# Side-chain recognition in a minibinder against a bacterial cytoplasmic protein

A protein surface that mixes aromatic and aliphatic side chains with charged ones poses two problems at once. A partner must cover the nonpolar area closely, and it must compensate any polar group that it deprives of water. Here the surface belongs to a bacterial cytoplasmic protein, and the partner is a 70-residue helical minibinder.

Target sequence: MQAYHDQQALIDAIQLTLNKFIAEFSDIPENERDLRLAGVERTPGEMLAYNVGWTALLLDWERQEKAGLAVQTPAPDYKWNNLGGLYQEFYAQYANENLAALQRHLIDNVAAITKWLATLSNAEFFDPGQRQWANNTAQWPLWKWVHINTVAPFRTFRTKIRKWKRVRKETFTD

Starting binder sequence: DDEDSDEEKMDKLFDLAMQYTDREDDDSEESKKLLKEIMSLAASLLKSANGKDFDFKGYVAFILEIVFDQ

The two are predicted to dock like this:
């Protein structure tokens, strides 16, 4: 199935979902970056770091392959059966970035991804086997790899940060 | 019984996850039905992939991470 008619359709979806996700942070104070609330798995900082981490990895897979390196996904020290460990590494790696810095970082990563998408031929975008790093037994084309690392989590994490804000309001009303 | 290959099932799981995450109404009957279908298909994939493709199980987990609000 082709969910996107062309590269621009995916670029537009990424930008729309990014903008909606980022906007949810405008009323979260910096001193609540790491506030963990009952029933909400991640803090605001962790939600942003998750997305910064995945968008950075996507860019890095492409950069390594273009440099002639063999790419190990998701990362050299993490296999696909240890995503929890990878997420803890994301949180540690970006621990010194406040909410504003994390937002700028995500915006910059997305700008690089959308610029890269605009350079892809239709074969690169739609056909499997166009990159070593994207080669999996499910034969995902690049658009699927991009979607699952951008549009999908930006939607899901918008829901998660909205839940965090609702629980926060209930927790601190009295 | 292989009406769908593992690759076809993974593609279907991806598509259902896309549909689920595009909804803004997690509590609707339609969203609950999608989630049940996603879970059933993921379970089928994990069973079929047993002992074959280590990365395949990881991709199922990756898609499910996007679906679950934990």
């Amino acid at each position: 199935m082709q969910a996107y008619h062309d590269q621009q359709a995916l670029i537009d979806a990424i930008q729309l979902t990014l903008n909606k996700f980022i906007a949810e942070f405008s009323d979260i104070p910096e001193n609540e970056r790491d506030l963990r609330l009952a029933g909400v798995e991640r803090t605001p900082g962790e939600m942003l770091a998750y997305n910064v981490g995945w968008t950075a990895l996507l860019l890095d897979w492409e950069r390594q392959e273009k440099a002639g390196l063999a790419v190990q996904t998701p990362a050299p020290d993490y296999k696909w059966n240890n995503l929890g460990g990878l997420y803890q590494e994301f949180y540690a790696q970006y621990a010194n970035e406040n909410l504003a810095a994390l937002q700028r970082h995500l915006i910059d990563n997305v700008a690089a991804i959308t610029k890269w998408l605009a350079t892809l031929s239709n074969a690169e975008f739609f056909d499997p086997g166009q990159r070593q790093w994207a080669n999996n037994t499910a034969q995902w084309p690049l658009w699927k790899w991009v979607h699952i690392n951008t549009v999908a989590p930006f939607r899901t994490f918008r829901t998660k940060i909205r839940k965090w804000k609702r629980v926060r309001k209930e927790t601190f009303t009295d | 019984d292989d009406e769908d290959s593992d690759e076809e099932k993974m593609d279907k799981l991806f598509d259902l996850a896309m549909q689920y995450t595009d909804r803004e109404d997690d509590d609707s009957e339609e969203s609950k039905k999608l989630l049940k279908e996603i879970m059933s298909l993921a379970a089928s994939l994990l069973k079929s992939a047993n002992g074959k493709d280590f990365d395949f199980k990881g991709y199922v987990a990756f898609i499910l991470e996007i679906v679950f609000d934990q």

All structures and binding effects described here are inferred by computation, not observed in experiments. The binder meets the target mainly through its first and third helices. Every swap is made in the binder, and each variant is built on and compared with the current lead, initially the starting design.

1. Ala61Leu enlarges a third-helix residue that has no consistent contact with the target. The swap is predicted to improve binding, and this variant becomes the current lead. Leu61 only grazes target Asn81, while binder Tyr59 gains contact with target Trp140 and binder Glu7 loses target Ala138. The leucine's own contact explains little, so the benefit may come from a small adjustment in how the helix sits.

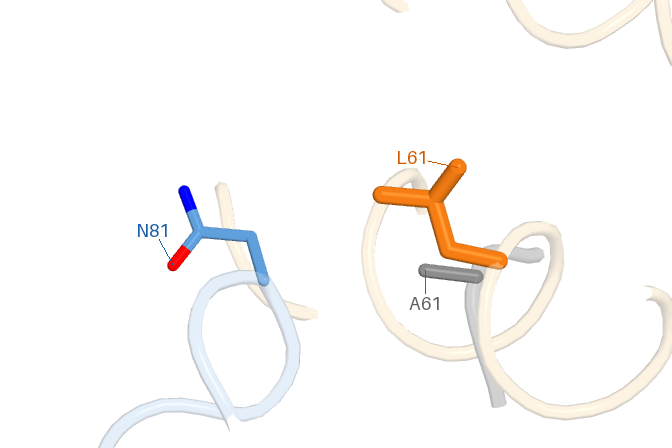
Ala61Leu near target Asn81, with the old side chain in gray, the new one in orange and target residues in blue. Only one of the repeated predictions is pictured each time, with dashes for its possible hydrogen bonds; the text counts only contacts that most of the models share.

2. Ile63Ala/Glu65Arg alters two third-helix residues. Ile63 rests on target Trp140, while Glu65 forms a salt bridge with target Arg42 and hydrogen bonds with target Tyr50 and Tyr87. Computed binding goes down sharply, and the variant is set aside. No reliable bound arrangement emerges, so new contacts cannot be assigned. Alanine would leave the tryptophan less covered and arginine would bring positive charge toward Arg42, but their effects cannot be separated.

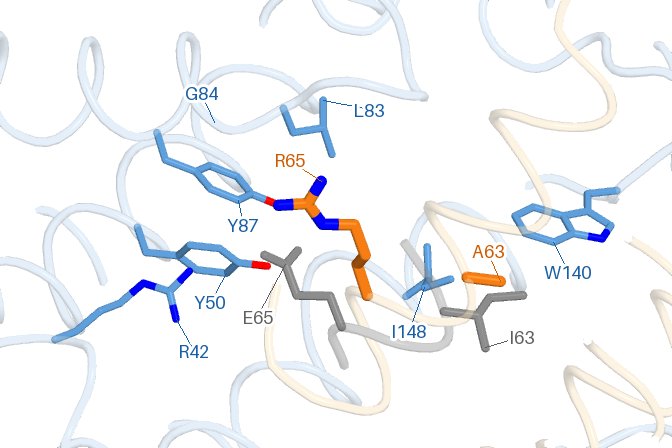
Ile63Ala/Glu65Arg, with target residues including Arg42, Tyr50, Tyr87 and Trp140.

3. Phe14Tyr adds a hydroxyl to a first-helix ring that lies against target Trp140, Trp143, Lys144, His147 and Ile148. The modelled interaction gets weaker, so Phe14 stays. Tyrosine makes a hydrogen bond to the backbone of Lys144 but loses Trp143, as does binder Met18. The new bond probably fails to repay the disturbed packing and the cost of taking a hydroxyl out of water.

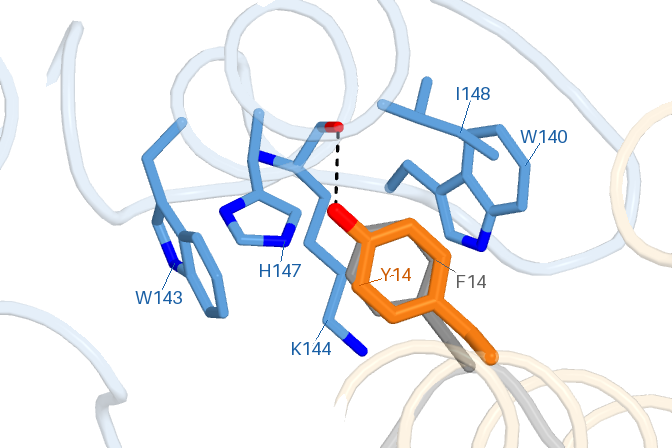
Phe14Tyr among target Trp140, Trp143, Lys144, His147 and Ile148.

4. Phe62Leu/Glu65Asp shrinks two third-helix side chains. Phe62 fits against target Trp54, Trp80, Leu83 and Ile148, and Glu65 bonds to target Arg42, Tyr50 and Tyr87. The modelled interface deteriorates, and neither swap is kept. Leu62 no longer reaches Trp80 or Leu83. Asp65 retains Arg42 and Tyr87, but loses the hydrogen bond to Tyr50 and lies near the like charge of target Glu41. Either shortfall in reach could account for the result.

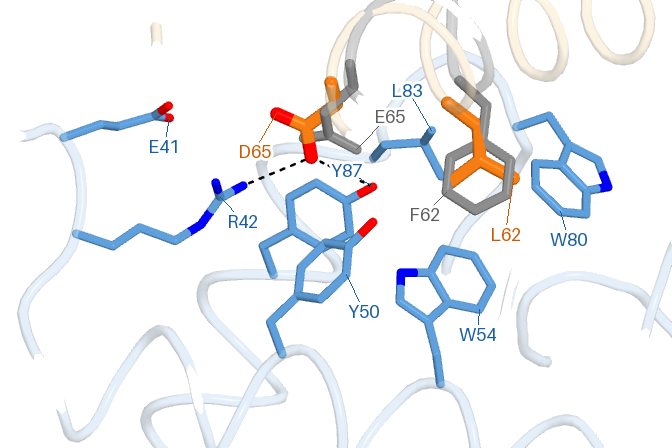
Phe62Leu/Glu65Asp with target Glu41, Arg42, Tyr50, Trp54, Trp80, Leu83 and Tyr87.

5. Tyr59Phe removes the hydroxyl from a third-helix ring that touches target Trp80, Asn136, Trp140 and Trp145. This is predicted to impair binding, and the lead keeps its tyrosine. Phenylalanine loses only Trp140 among these neighbours, and binder Glu65 loses its hydrogen bond to target Tyr50. No hydrogen bond is evident for the tyrosine hydroxyl itself, so its value may lie in extra reach or in positioning the ring.

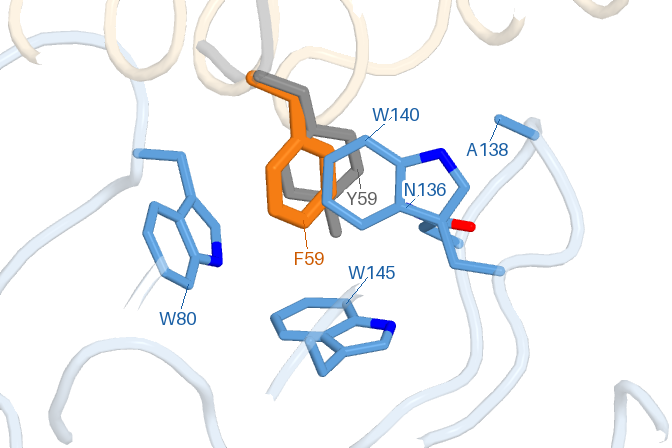
Tyr59Phe beside target Trp80, Asn136, Trp140 and Trp145.

6. Phe62Ile puts a branched aliphatic group in place of the ring that contacts target Trp54, Trp80, Leu83 and Ile148. The modelled interaction gets much weaker, and the swap is discarded. Ile62 loses Ile148, while binder Glu65 gives up its hydrogen bonds to target Tyr50 and Tyr87 and comes close to target Glu41. Hydrophobicity alone seems insufficient here: the broad ring may both fill the pocket and keep the nearby polar group aligned.

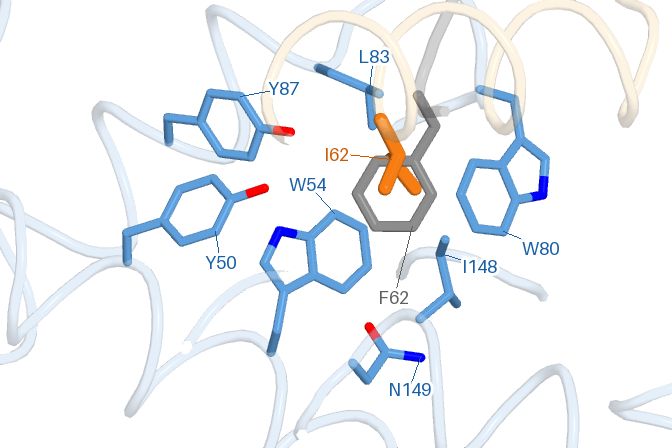
Phe62Ile with target residues including Trp54, Trp80, Leu83 and Ile148.

7. Gly58Val/Phe62Leu redistributes bulk along the third helix. Gly58 lightly brushes target Trp80 and Asn81, and Phe62 occupies the pocket lined by target Trp54, Trp80, Leu83 and Ile148. Computed binding falls steeply, leaving the lead unchanged. Val58 presses against Trp80, Leu62 misses Leu83, and binder Glu65 again loses its bond to target Tyr50. Valine may crowd the tryptophan while leucine underfills the pocket, though the share of each is unknown.

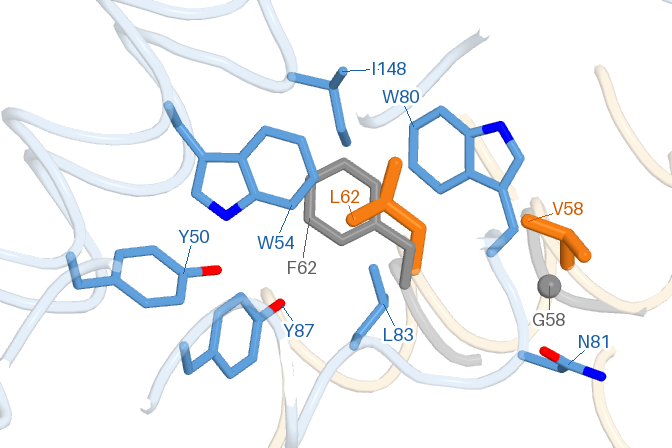
Gly58Val/Phe62Leu with target residues including Trp54, Trp80, Asn81, Leu83 and Ile148.

8. Glu7Pro changes a residue early in the first helix that only skims target Thr137. Computed binding is essentially unchanged, and the swap is not adopted. Proline makes the same faint contact, and binder Glu24 gains a salt bridge with target Lys20. The acid at position 7 appears dispensable, and proline is often tolerated near the start of a helix.

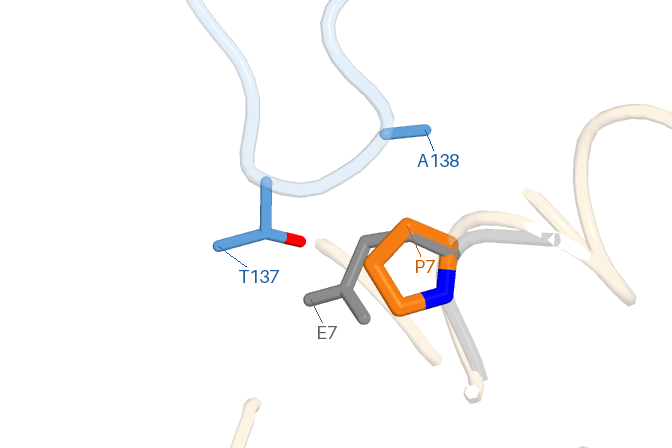
Glu7Pro near target Thr137 and Ala138.

9. Glu7Asp/Glu65Lys shortens the acid near target Thr137 and reverses the charge that pairs with target Arg42 and accepts hydrogen bonds from target Tyr50 and Tyr87. The pair is predicted to impair binding severely and is dropped. The binder's placement becomes too uncertain to describe contacts. Since position 7 tolerates proline, and variant 2 also puts a positive charge at 65, lysine facing Arg42 is the likelier cause, although it is not tested alone.

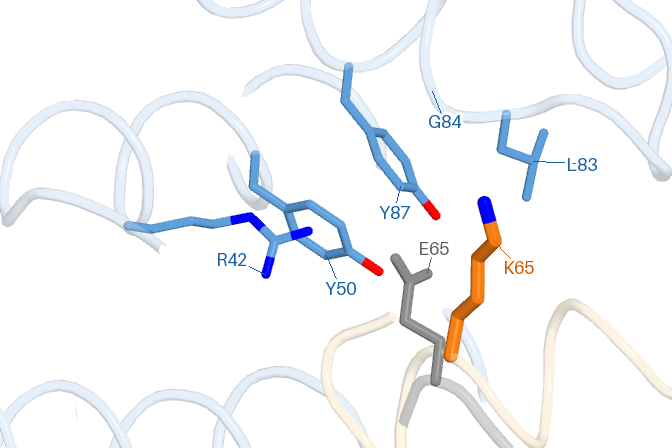
Glu65Lys with target residues including Arg42, Tyr50 and Tyr87.

10. Glu7Arg/Asp22Glu alters both ends of the first helix. Glu7 has only its marginal contact with target Thr137, whereas Asp22 lies against target Arg155 and forms a salt bridge with it. The modelled interface improves, and this variant becomes the current lead, carrying both swaps along with Leu61. Arg7 lies along target Ala138 and Gln139, and Glu22 still touches Arg155 but without the salt bridge. Arginine's longer reach onto the target loop is a plausible reason, but neither swap can be credited separately.

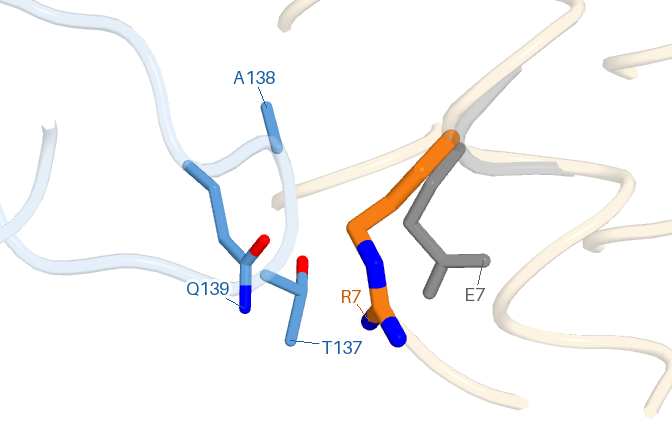
Glu7Arg beside target Thr137, Ala138 and Gln139.

11. Gln70Ile makes the binder's C-terminal residue nonpolar. The glutamine has only glancing contacts with target Gly39, Glu41, Lys160 and Lys163. The modelled interaction stays about as strong, and Gln70 is retained. Isoleucine finds no lasting partner, although binder Asp55 gains contact with target Trp80. A loose chain end beside charged residues probably offers little for a hydrophobic group to bury.

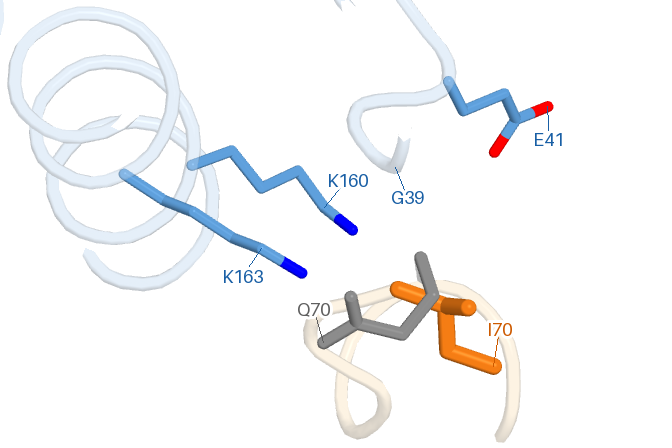
Gln70Ile with target Gly39, Glu41, Lys160 and Lys163.

12. Glu24Asp/Gly58Ala shortens a loop residue that forms a salt bridge with target Arg158, and adds a methyl group where the third helix passes target Trp80 and Asn81. Computed binding goes down, so the lead stands. Asp24 has no persistent target contact, while Ala58 sits against Trp80. The lost ion pair could be responsible, as could crowding at position 58, which is also enlarged in variant 7.

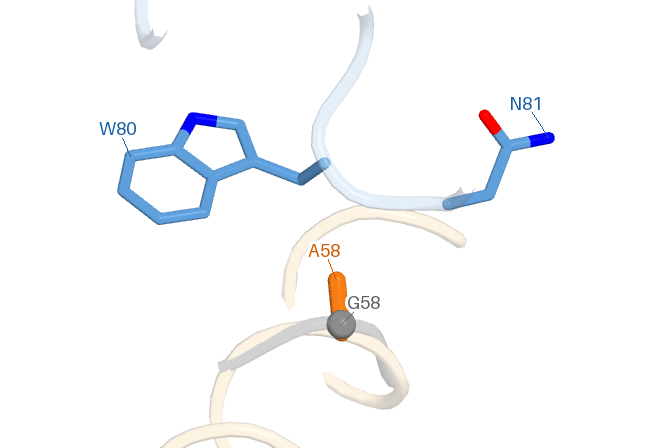
Gly58Ala next to target Trp80 and Asn81.

13. Asp27Asn neutralizes a loop residue that has no regular contact with the target. Predicted binding holds level, and the swap is not carried forward. Asparagine likewise stays clear of the target, and binder Met18 loses contact with target Tyr4 at no apparent cost. The charge at position 27 seems too remote to matter.

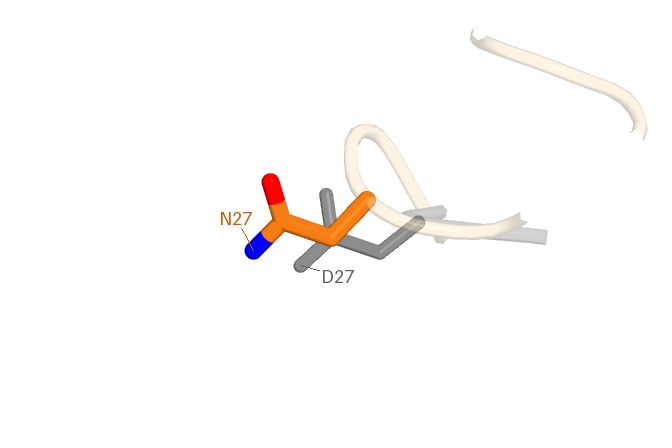
Asp27Asn, with no target residue close enough to be drawn.

14. Phe14Met substitutes a flexible chain for the ring set among target Trp140, Trp143, Lys144, His147 and Ile148. The modelled interface deteriorates markedly, and phenylalanine remains. Methionine keeps Lys144 and Ile148 but loses all the aromatic partners, and binder Phe56 comes away from target Thr137 and Ala138. Together with variant 3, this suggests that the site suits a flat ring with no polar substituent.

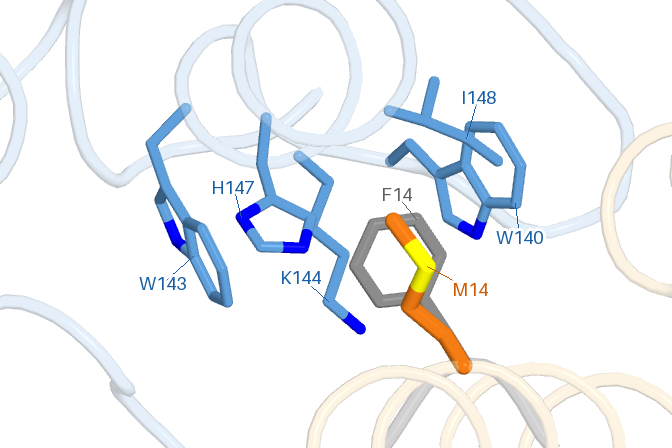
Phe14Met among target Trp140, Trp143, Lys144, His147 and Ile148.

15. Arg7Tyr/Phe56Tyr changes residues on the first and third helices that meet the same target loop: Arg7 at Ala138 and Gln139, and Phe56 at Thr137 and Ala138. The modelled interaction becomes far weaker, and both swaps are rejected. Tyr7 contacts Thr137 instead, Tyr56 scarcely reaches it, and binder Asp53 loses its hydrogen bond to that threonine. The fit around the loop appears to loosen, but either tyrosine could be the cause.

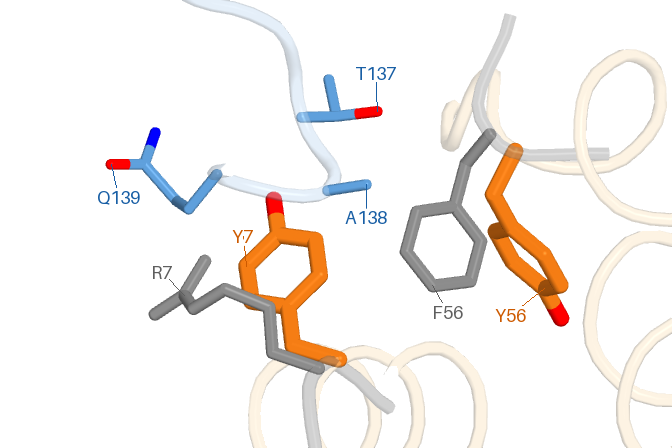
Arg7Tyr/Phe56Tyr with target Thr137, Ala138 and Gln139.

16. Glu22Trp/Gln70Trp installs large rings at the interface margins, where Glu22 touches target Arg155 and Gln70 is loosely associated with target Gly39, Glu41, Lys160 and Lys163. Computed binding shows no clear change, and the lead is kept. Trp22 settles against target Ala13, Thr17 and Val151, while Trp70 merely brushes the lysines. Target Arg155 now pairs with binder Asp26 but also lies near the like charge of binder Arg23. Gains and losses may simply cancel.

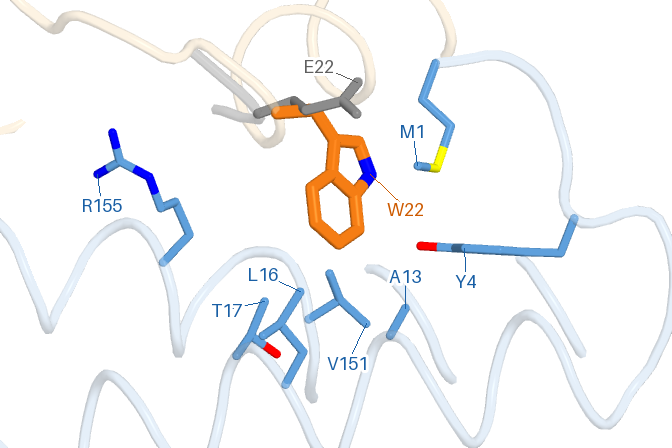
Glu22Trp with target residues including Ala13, Thr17, Val151 and Arg155.

The best design overall is variant 10, which differs from the start by Glu7Arg/Asp22Glu/Ala61Leu. It is predicted to bind far better than the starting design, and its interface is modelled with confidence.

Final binder sequence: DDEDSDREKMDKLFDLAMQYTEREDDDSEESKKLLKEIMSLAASLLKSANGKDFDFKGYVLFILEIVFDQ

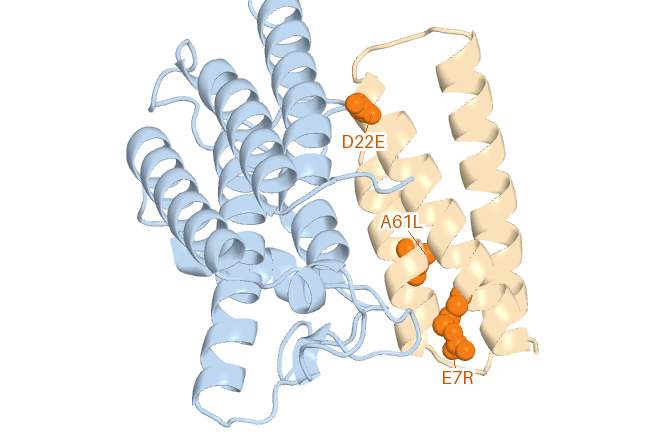
The final complex, with the target in pale blue, the binder in pale orange and the side chains that differ from the start as orange spheres.

The predictions favor a binder with closely fitted aromatic residues at three positions. Phenylalanine suits position 14, against target Trp140, Trp143 and His147, and position 62, in the pocket of target Trp54, Trp80, Leu83 and Ile148. Tyrosine suits position 59, among target Trp80, Trp140 and Trp145. Binder Met10, Met18, Ile63 and Ile66 extend this nonpolar face, although none is varied alone.

Beside that core, the models favor glutamate at 65, with the charge and length to engage target Arg42, Tyr50 and Tyr87. The best design also pairs binder Asp11 and Glu24 with target Lys144 and Arg158, holds the target loop from Thr137 to Gln139 with binder Arg7, Asp53 and Phe56, and carries leucine at 61.

The predictions argue against aliphatic replacements at 14 or 62, adding a hydroxyl at 14, and removing the one at 59. On the less certain evidence of paired swaps, they also disfavor positive charge at 65, shorter acids at 24 or 65, added bulk at 58, and tyrosines at 7 and 56 together. The swaps tried at 27 and 70 bring no predicted gain, and neither does the extra nonpolar contact from tryptophan at 22.